# Reading a nanobody interface with a bacterial TfoX domain protein

The target, a bacterial TfoX N-terminal domain-containing protein: MATRRETADFILHKLGHPERFSVKAMFGEFALYADGRPVAFICDDQLFVKIMPESAALDRCERGHAYPGSKPYYLVSEDMIGSERELPAILLRMAEVLPLPKARRKKASKG

The starting nanobody: DVQLVESGGGLVQAGGSLRVSCAASGRTSDIDGYGWFRQAPGKEREFVAAITRIFGLIYYADSVKGRFTISRDSAKNTVYLQMNSLKPEDTAVYYCAAAVGGSYEPPSNPAAYNYWGQGTQVTVSS

In silico complex, binder last:
Amino acid sequence: MATRRETADFILHKLGHPERFSVKAMFGEFALYADGRPVAFICDDQLFVKIMPESAALDRCERGHAYPGSKPYYLVSEDMIGSERELPAILLRMAEVLPLPKARRKKASKG
Amino acid sequence: DVQLVESGGGLVQAGGSLRVSCAASGRTSDIDGYGWFRQAPGKEREFVAAITRIFGLIYYADSVKGRFTISRDSAKNTVYLQMNSLKPEDTAVYYCAAAVGGSYEPPSNPAAYNYWGQGTQVTVSS
Repeated sequence: MATRRETADFILHKLGHPERFSVKAMFGEFALYADGRPVAFICDDQLFVKIMPESAALDRCERGHAYPGSKPYYLVSEDMIGSERELPAILLRMAEVLPLPKARRKKASKG
Repeated sequence: DVQLVESGGGLVQAGGSLRVSCAASGRTSDIDGYGWFRQAPGKEREFVAAITRIFGLIYYADSVKGRFTISRDSAKNTVYLQMNSLKPEDTAVYYCAAAVGGSYEPPSNPAAYNYWGQGTQVTVSS
């Protein structure tokens, strides 16, 4: 029920492009962002990637669920994180079609 | 600043259902997750359920799995807890909580949450 920071750091290292990928803590787990869009999360030291047309190259992955009956995600194995050379590009392609997370502000910003 | 206001509590017979709500206001865009906790007289506050904002990941205490459902209406900044098959042991004050700025704590730990509501009483009669 938790993810070590070292696991998140390992995944970021393997993805490369440190200016394009980041993580944010999420109840002891991490959300993974590509170009500011949430594309995946790291839960129980495992990488879960959104299922969408842009991630279909991952279709051979097992499916994982955050809880029984929940929406499935591609469960990307540690071996595949290290060996799937296209994974960073897949995540960046997903980000291109996802909206930037909207910050809900009470007239806080003019810029 | 975030304000949380619970509502929907009341008296219900065992086996019945009740939905409690938590309306969030203020800087709600900073909220990364919501939790429900409950506290019965003479007991410590206990985790019930949590939901994350971005991915909608859901967590339940074992004692409520299959009976309770947490959900969120982003348009209304409101989190719900649908409680079915209620038991006298579910009698408690139910508290809504919100986590901002990301949290390294699991959702079951009250330290994961920065803001708390004042609670709503749920009483399940036998």

Each chain is numbered sequentially, without an antibody numbering scheme. Every structure and every effect on binding described here is computed, not measured.

The site spans several target strands and the loops beside them. The target's Phe27 projects from one loop and meets the binder's Thr52, Ala99, Pro107, Ala112 and Tyr113. The binder's CDR2 lies against the strand holding Pro38 to Phe41, while its Asp32, in CDR1, forms a salt bridge with the target's Lys24. Each variant is compared with the reference, the best design up to that point.

## CDR1 and its neighbors in CDR2

What does G26E do at a CDR1 position with no steady hold on the target? Predicted binding is unchanged, and the edit is dropped. Glutamate finds no lasting partner either, so its charge probably just faces solvent.

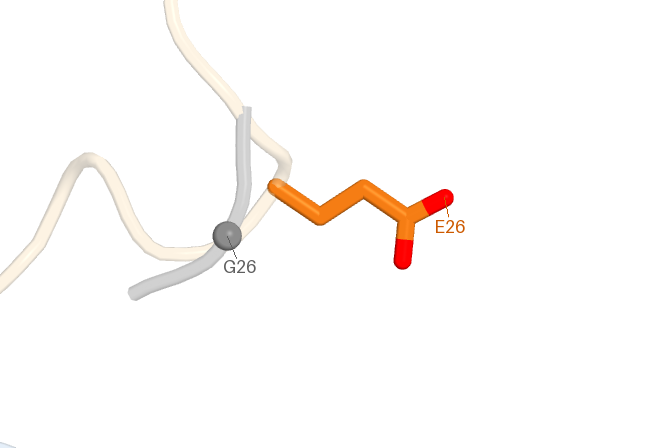
G26E, with the old binder laid onto the new pose and no target residue near enough to draw; close-ups show old side chains in gray, new ones in orange and target residues in blue. The close-ups each come from a single predicted structure, whose polar contacts are dashed; a bond that most other predictions lack is treated as absent in the text.

The binder's Leu57, in CDR2, rests against the target's Met26 and Phe41, so how does L57W fare? It brings a large predicted loss and is discarded. The complex cannot be modelled with confidence, which suggests that a rigid double ring fits poorly where the leucine sat.

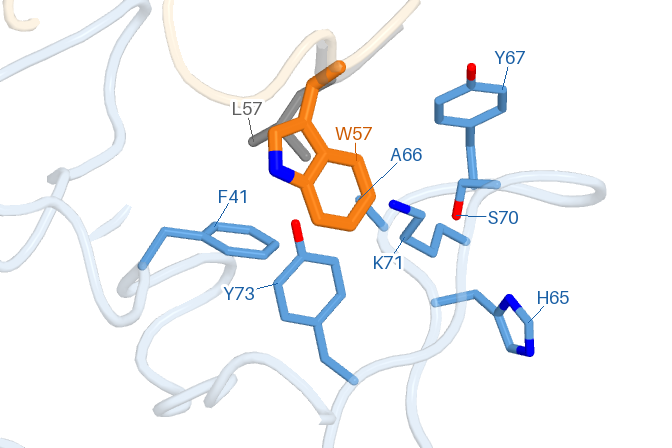
L57W, shown with the target's Phe41, Ala66, Tyr67 and Tyr73.

Binder Gly26 has no regular partner, Gly33 grazes the target's Phe27, and Gly56 grazes its Tyr67. What if all gain side chains, through G26L, G33Q and G56S? The prediction hardly moves, and the reference stays.

Leu26 remains free and Ser56 peripheral, but Gln33 now presses on Phe27, as do the binder's Ala50 and Tyr59. Meanwhile, binder Ala99 lets go of Phe27, Phe55 loses the target's Ala31, and Arg53 approaches the like-charged target Lys24. These changes may cancel out.

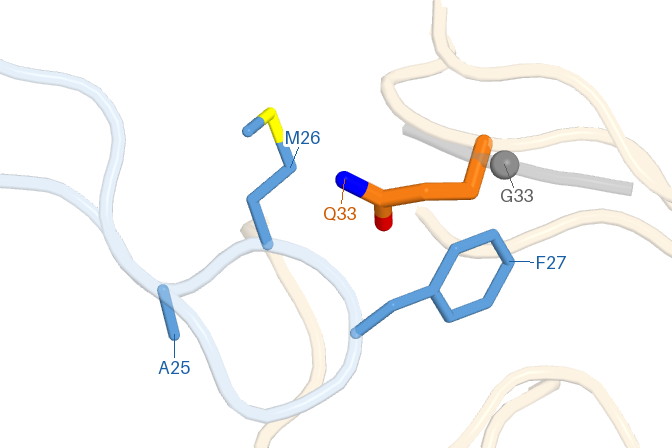
G33Q, shown with the target's Ala25, Met26 and Phe27.

How does G26L do alongside Y34F and I58V, given that binder Tyr34 brushes the target's Phe27 and Ile58 leans on its Tyr67? This variant is about level in the prediction and is not kept. Neither Leu26 nor Phe34 makes a steady contact, while Val58 still reaches Tyr67, so the trimmed hydroxyl and methyl groups appear to contribute little here.

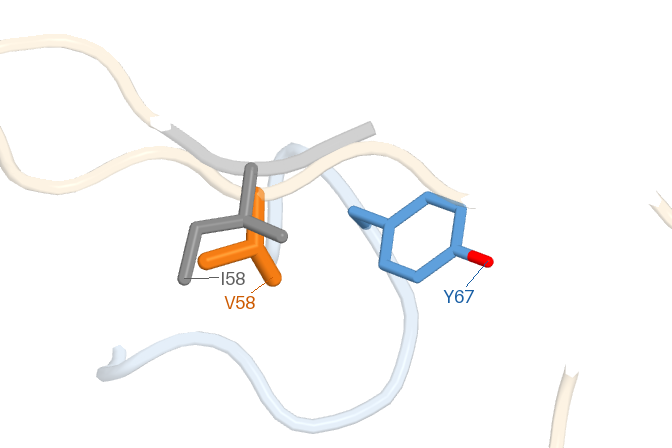
I58V, shown with the target's Tyr67.

## The target's basic tail and the edge of CDR3

Binder Ser29 lies against the target's Arg104 and hydrogen-bonds to its backbone. What follows from S29F? There is no clear predicted gain or loss, so serine stays. The ring gives up the hydrogen bond and settles on the target's Lys102, plausibly an even trade along this lysine- and arginine-rich tail.

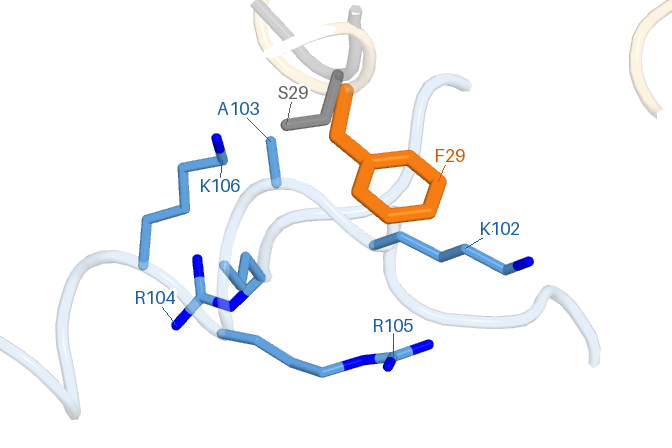
S29F, shown with target residues Lys102 through Lys106.

What about S29F together with G56D and E105R, where binder Gly56 skims the target's Tyr67 and Glu105, in CDR3, skims its Phe27 and Gly28? Predicted binding is improved, and the reference takes on all three edits.

Phe29 now sits on the target's Ala103, Asp56 and Arg105 touch as lightly as their predecessors, and binder Phe55 loses Ala31. These contacts do not explain the result. Since S29F alone was neutral, the charge changes may be involved, but neither is tested separately.

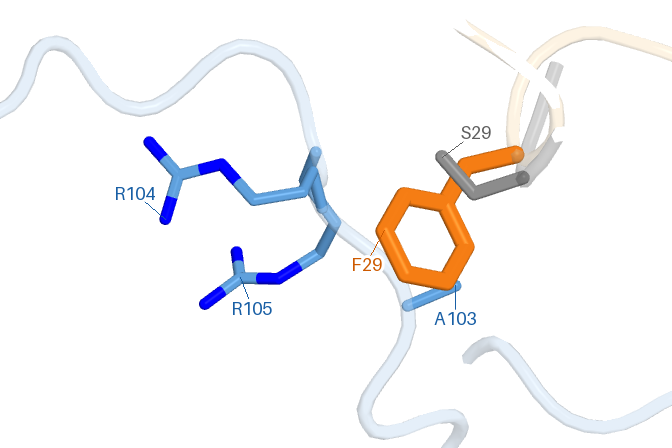
S29F in the combined variant, shown with the target's Ala103, Arg104 and Arg105.

Binder Gly102 only just reaches the target's Lys24 and Ala25. Does stiffening CDR3 with G102P matter? The predicted effect is negligible, and glycine is retained. Proline rests on Lys24, and binder Ser103 adds backbone hydrogen bonds to the target's Ala25 and Met26. Extra contacts in a model need not mean stronger predicted binding.

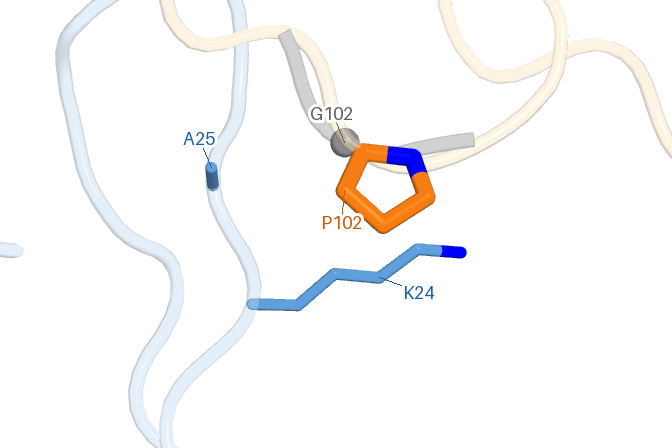
G102P, shown with the target's Lys24 and Ala25.

## The strand surface and the target's Phe27

Binder Phe55 covers the target's Pro38, Val39, Ala40, Phe41 and Tyr73, while Gly33 sits at the fringe of Phe27. What is the effect of G33A with F55L? The pair is predicted to weaken binding greatly and is set aside. No reliable pose emerges. Losing the broad ring is a plausible cause, although this variant cannot separate the edits.

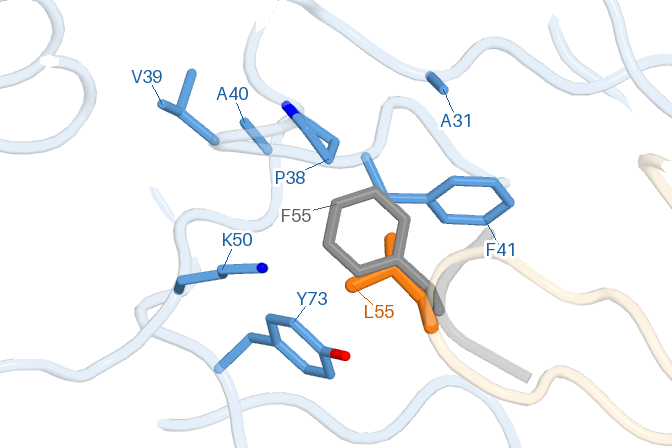
F55L, shown with the target's Pro38 to Phe41 and Tyr73.

And F55M with Y113I, which replaces that same ring and a CDR3 tyrosine lying on the target's Phe27? This variant comes out far behind in the prediction, leaving the reference in place. Its placement on the target is uncertain. Both edits exchange a flat aromatic surface for a nonaromatic one, and either could undermine the fit.

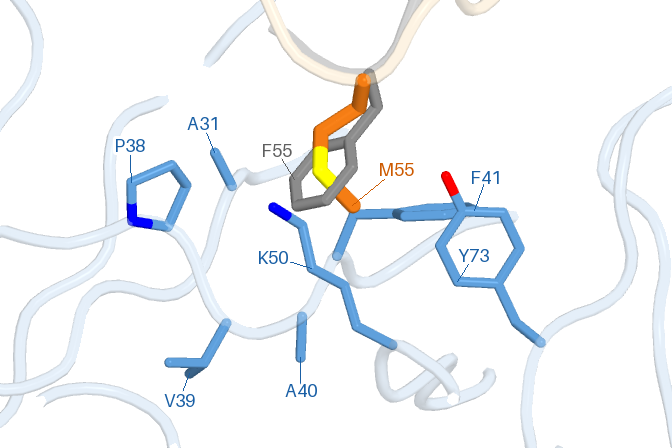
F55M, shown with the target's Pro38 to Phe41 and Tyr73.

Binder Ala99 also touches the target's Phe27, so what happens when A99D puts a charge there? The result is a predicted gain, and Asp99 joins the reference. It keeps the Phe27 contact, while binder Leu57 loses touch with the target's Met26. No new salt bridge to the target accounts for the gain; the aspartate might support the shape of CDR3, but that is conjecture.

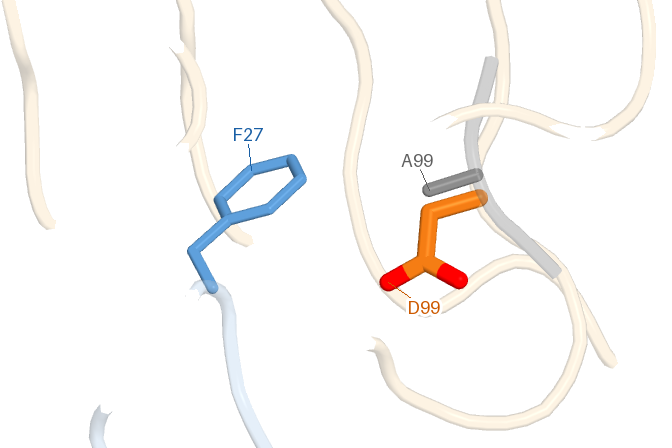
A99D, shown with the target's Phe27.

F55Y adds just a hydroxyl to the binder ring that spans the target's Pro38 to Phe41 and Tyr73. How much can that matter? Predicted binding is sharply reduced, so phenylalanine stays.

Tyr55 hydrogen-bonds to the backbone of the target's Pro38, Val39 and Ala40, and gains packing on Met26 and Lys50 while losing it on Val39. Burying a hydroxyl means stripping away its water, and the new bonds may not repay that cost.

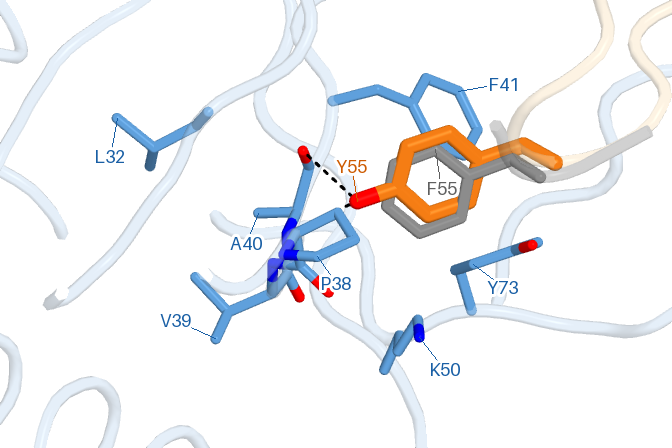
F55Y, shown with the target's Pro38 to Phe41, Lys50 and Tyr73.

Binder Gly33 is a marginal neighbor of the target's Phe27, Asp56 of Tyr67, and Pro106 of Phe27 and Gly28. What comes of enlarging them with G33V, D56Y and P106Y? The set is expected to hurt badly and is not adopted. There is no dependable model of the complex. Crowding or altered loop shape could be responsible, with no single edit identifiable as the cause.

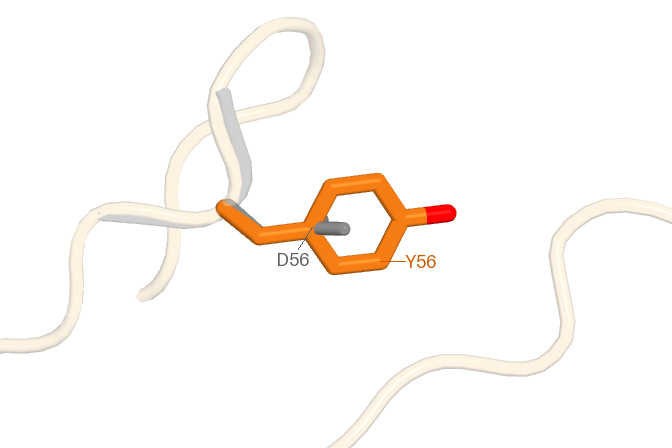
D56Y, with the variant laid onto the earlier design's pose and no target residue close enough to draw.

What does F55L do by itself to the binder's hold on the target's Pro38 to Phe41 and Tyr73? It produces a large predicted loss and is rejected. Leucine reaches only the target's Phe41 and Lys50, leaving the rest of the patch uncovered. Taken with the methionine and tyrosine variants, this suggests a need for a side chain that is both broad and wholly nonpolar.

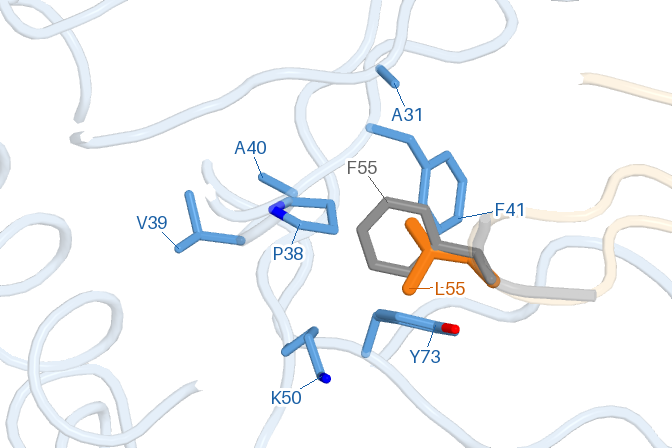
F55L as a single edit, shown with the target's Pro38 to Phe41, Lys50 and Tyr73.

## Around the target's Tyr67, Lys24 and Lys102

Binder Ile58 lies on the target's Tyr67, and Gly101 is just within reach of its Lys24. How do I58V and G101E perform together? They come out behind in the prediction, and neither is kept. Val58 holds on to Tyr67, while Glu101 remains distant enough from Lys24 that no salt bridge forms. I58V was part of a neutral variant earlier, so suspicion falls on replacing the flexible glycine, though this is unproven.

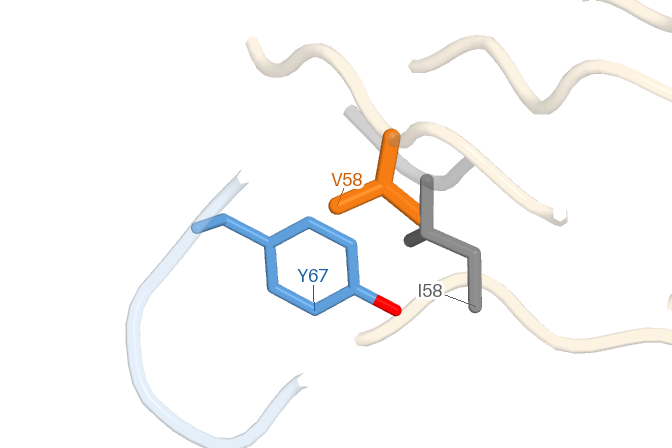
I58V, shown with the target's Tyr67.

Binder Phe29 now rests on the target's Lys102 and Ala103. What does reverting it with F29S change? Predicted binding is essentially the same, and Phe29 remains. Serine makes no steady contact this time, which implies that the ring's hold on the tail is worth little.

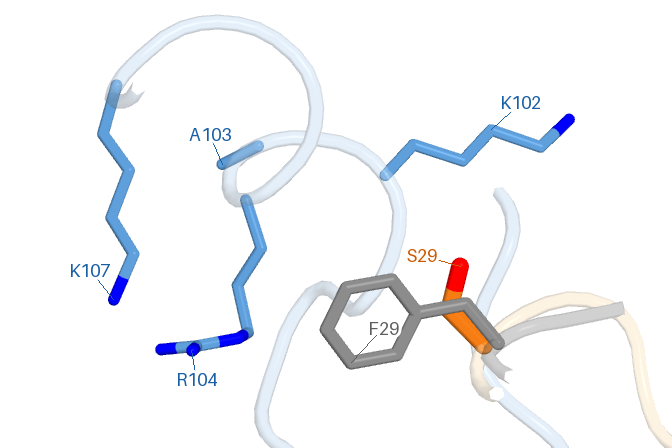
F29S, shown with the target's Lys102, Ala103, Arg104 and Lys107.

With binder Leu57 leaning on the target's Phe41, what does the smaller, polar L57S offer? It is predicted to weaken binding severely, so leucine is retained. The pose shifts, and serine meets the target's Tyr67 instead. Since tryptophan also did poorly, the position seems to need a nonpolar side chain of moderate size.

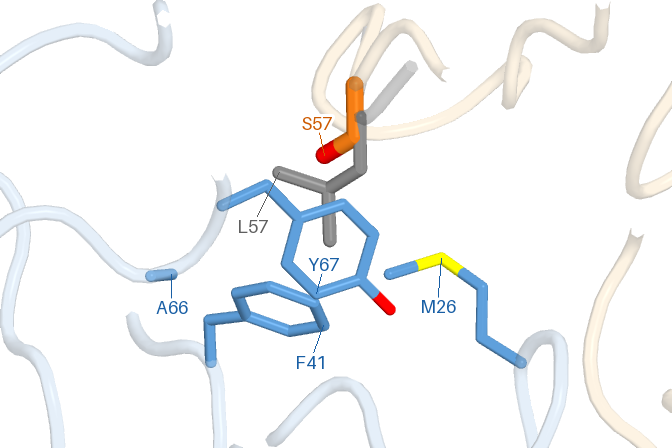
L57S, shown with the target's Met26, Phe41, Ala66 and Tyr67.

Binder Gly33 has only a glancing contact with the target's Phe27, so what does G33T do alone? Predicted binding falls steeply, the model gives no trustworthy pose, and glycine stays. Size alone is an unlikely explanation, because glutamine was tolerated in an earlier combination. Threonine and valine both branch next to the backbone, which may crowd this spot; the alanine variant says little, as it also carried F55L.

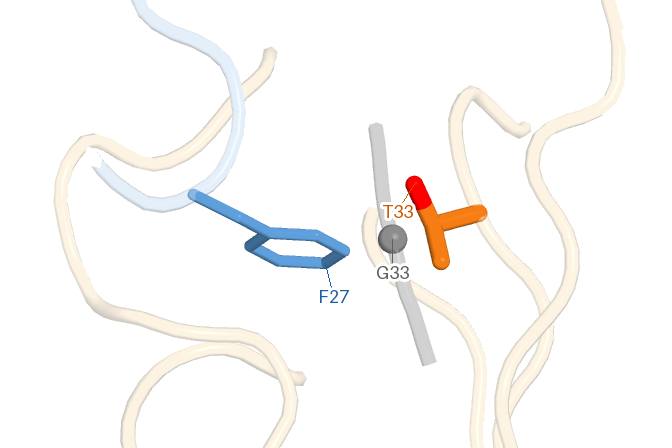
G33T, shown with the target's Phe27.

## CDR2 beside the target's Pro38

Binder Arg53 brushes the target's Pro101 and Lys102, while Phe55 occupies the patch running from Pro38. What happens when R53K accompanies F55Y? The variant shows a predicted loss, milder than with F55Y alone, and the reference stands. Lys53 has no steady partner, and Tyr55 repeats its hydrogen bonds to the target's backbone. The buried hydroxyl is again the likely burden, and the contacts do not show why the loss is smaller.

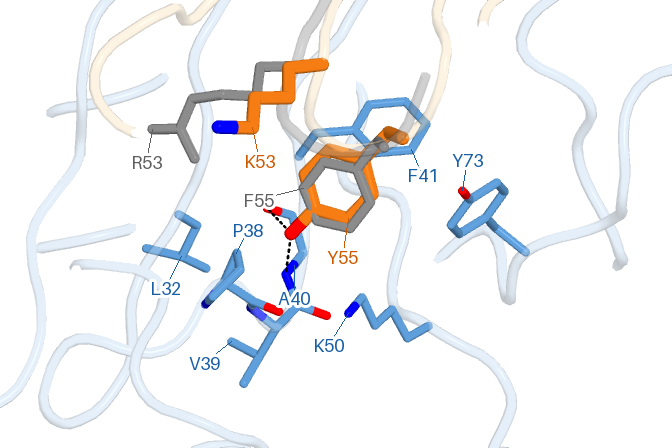
F55Y and R53K, shown with the target's Pro38 to Phe41, Lys50 and Tyr73.

Binder Phe29 lies on the target's Lys102 and Ala103, and Ile54 on its Pro38. What does trimming them with F29L and I54V do? The pair is predicted to strengthen binding and becomes the reference. Leu29 keeps Lys102 and Val54 keeps Pro38. Smaller nonpolar groups may let the loops settle more comfortably, but neither edit can be credited alone.

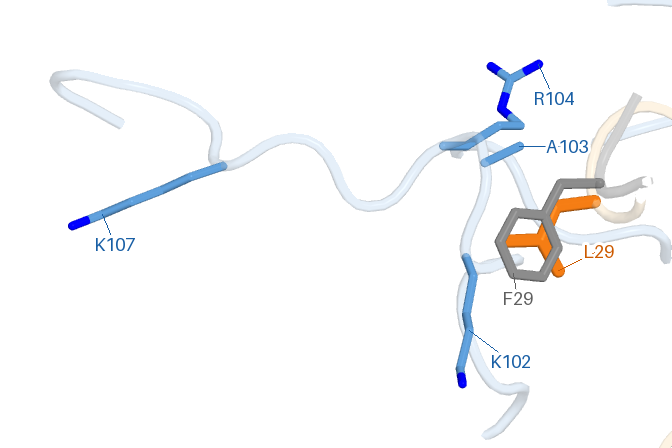
F29L, shown with the target's Lys102, Ala103, Arg104 and Lys107.

## What the target favors

The best design overall carries S29L, I54V, G56D, A99D and E105R. It comes out far ahead of the start in the prediction, with a confidently modelled interface.

Its sequence: DVQLVESGGGLVQAGGSLRVSCAASGRTLDIDGYGWFRQAPGKEREFVAAITRVFDLIYYADSVKGRFTISRDSAKNTVYLQMNSLKPEDTAVYYCAADVGGSYRPPSNPAAYNYWGQGTQVTVSS

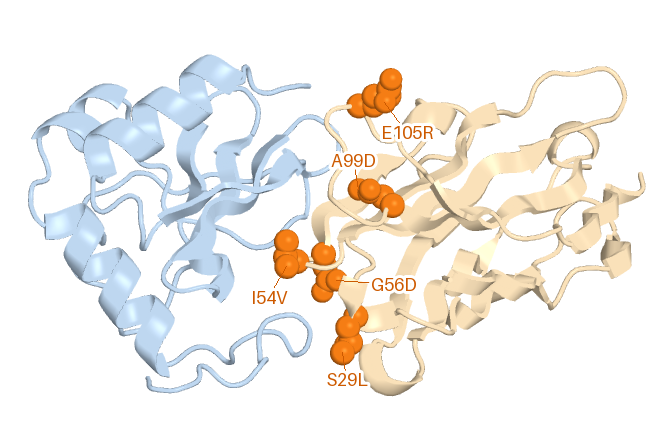
The whole final complex, with the target in pale blue, the binder in pale orange and side chains that differ from the start as orange spheres.

The predictions favor a close nonpolar fit between CDR2 and the target's strands. Binder position 55 needs phenylalanine over Pro38 to Phe41 and Tyr73, and position 57 does best with leucine among Met26, Phe41 and Tyr67. Beside them, Val54 covers Pro38, while Asp56 and Ile58 make backbone hydrogen bonds to Tyr67.

The target's Phe27 is the other center of the modelled interface, enclosed by binder Thr52, Asp99, Pro107, Ala112 and Tyr113. Aspartate is preferred to alanine at 99. Nearby, binder Ser103 and Arg105 pair with the backbone of the Phe27 loop, Tyr104 rests on the target's Ala25 and Phe30 and hydrogen-bonds to its Arg5, and Asp32 keeps its salt bridge to Lys24, although several of these binder residues were never varied.

Binder positions 26 and 29 appear tolerant. The predictions argue against a hydroxyl or a nonaromatic side chain at 55, a much larger or a small polar residue at 57, and branching close to the backbone at 33. On this target, they reward preserving the fit of the nonpolar core more than adding hydrogen bonds or contacts.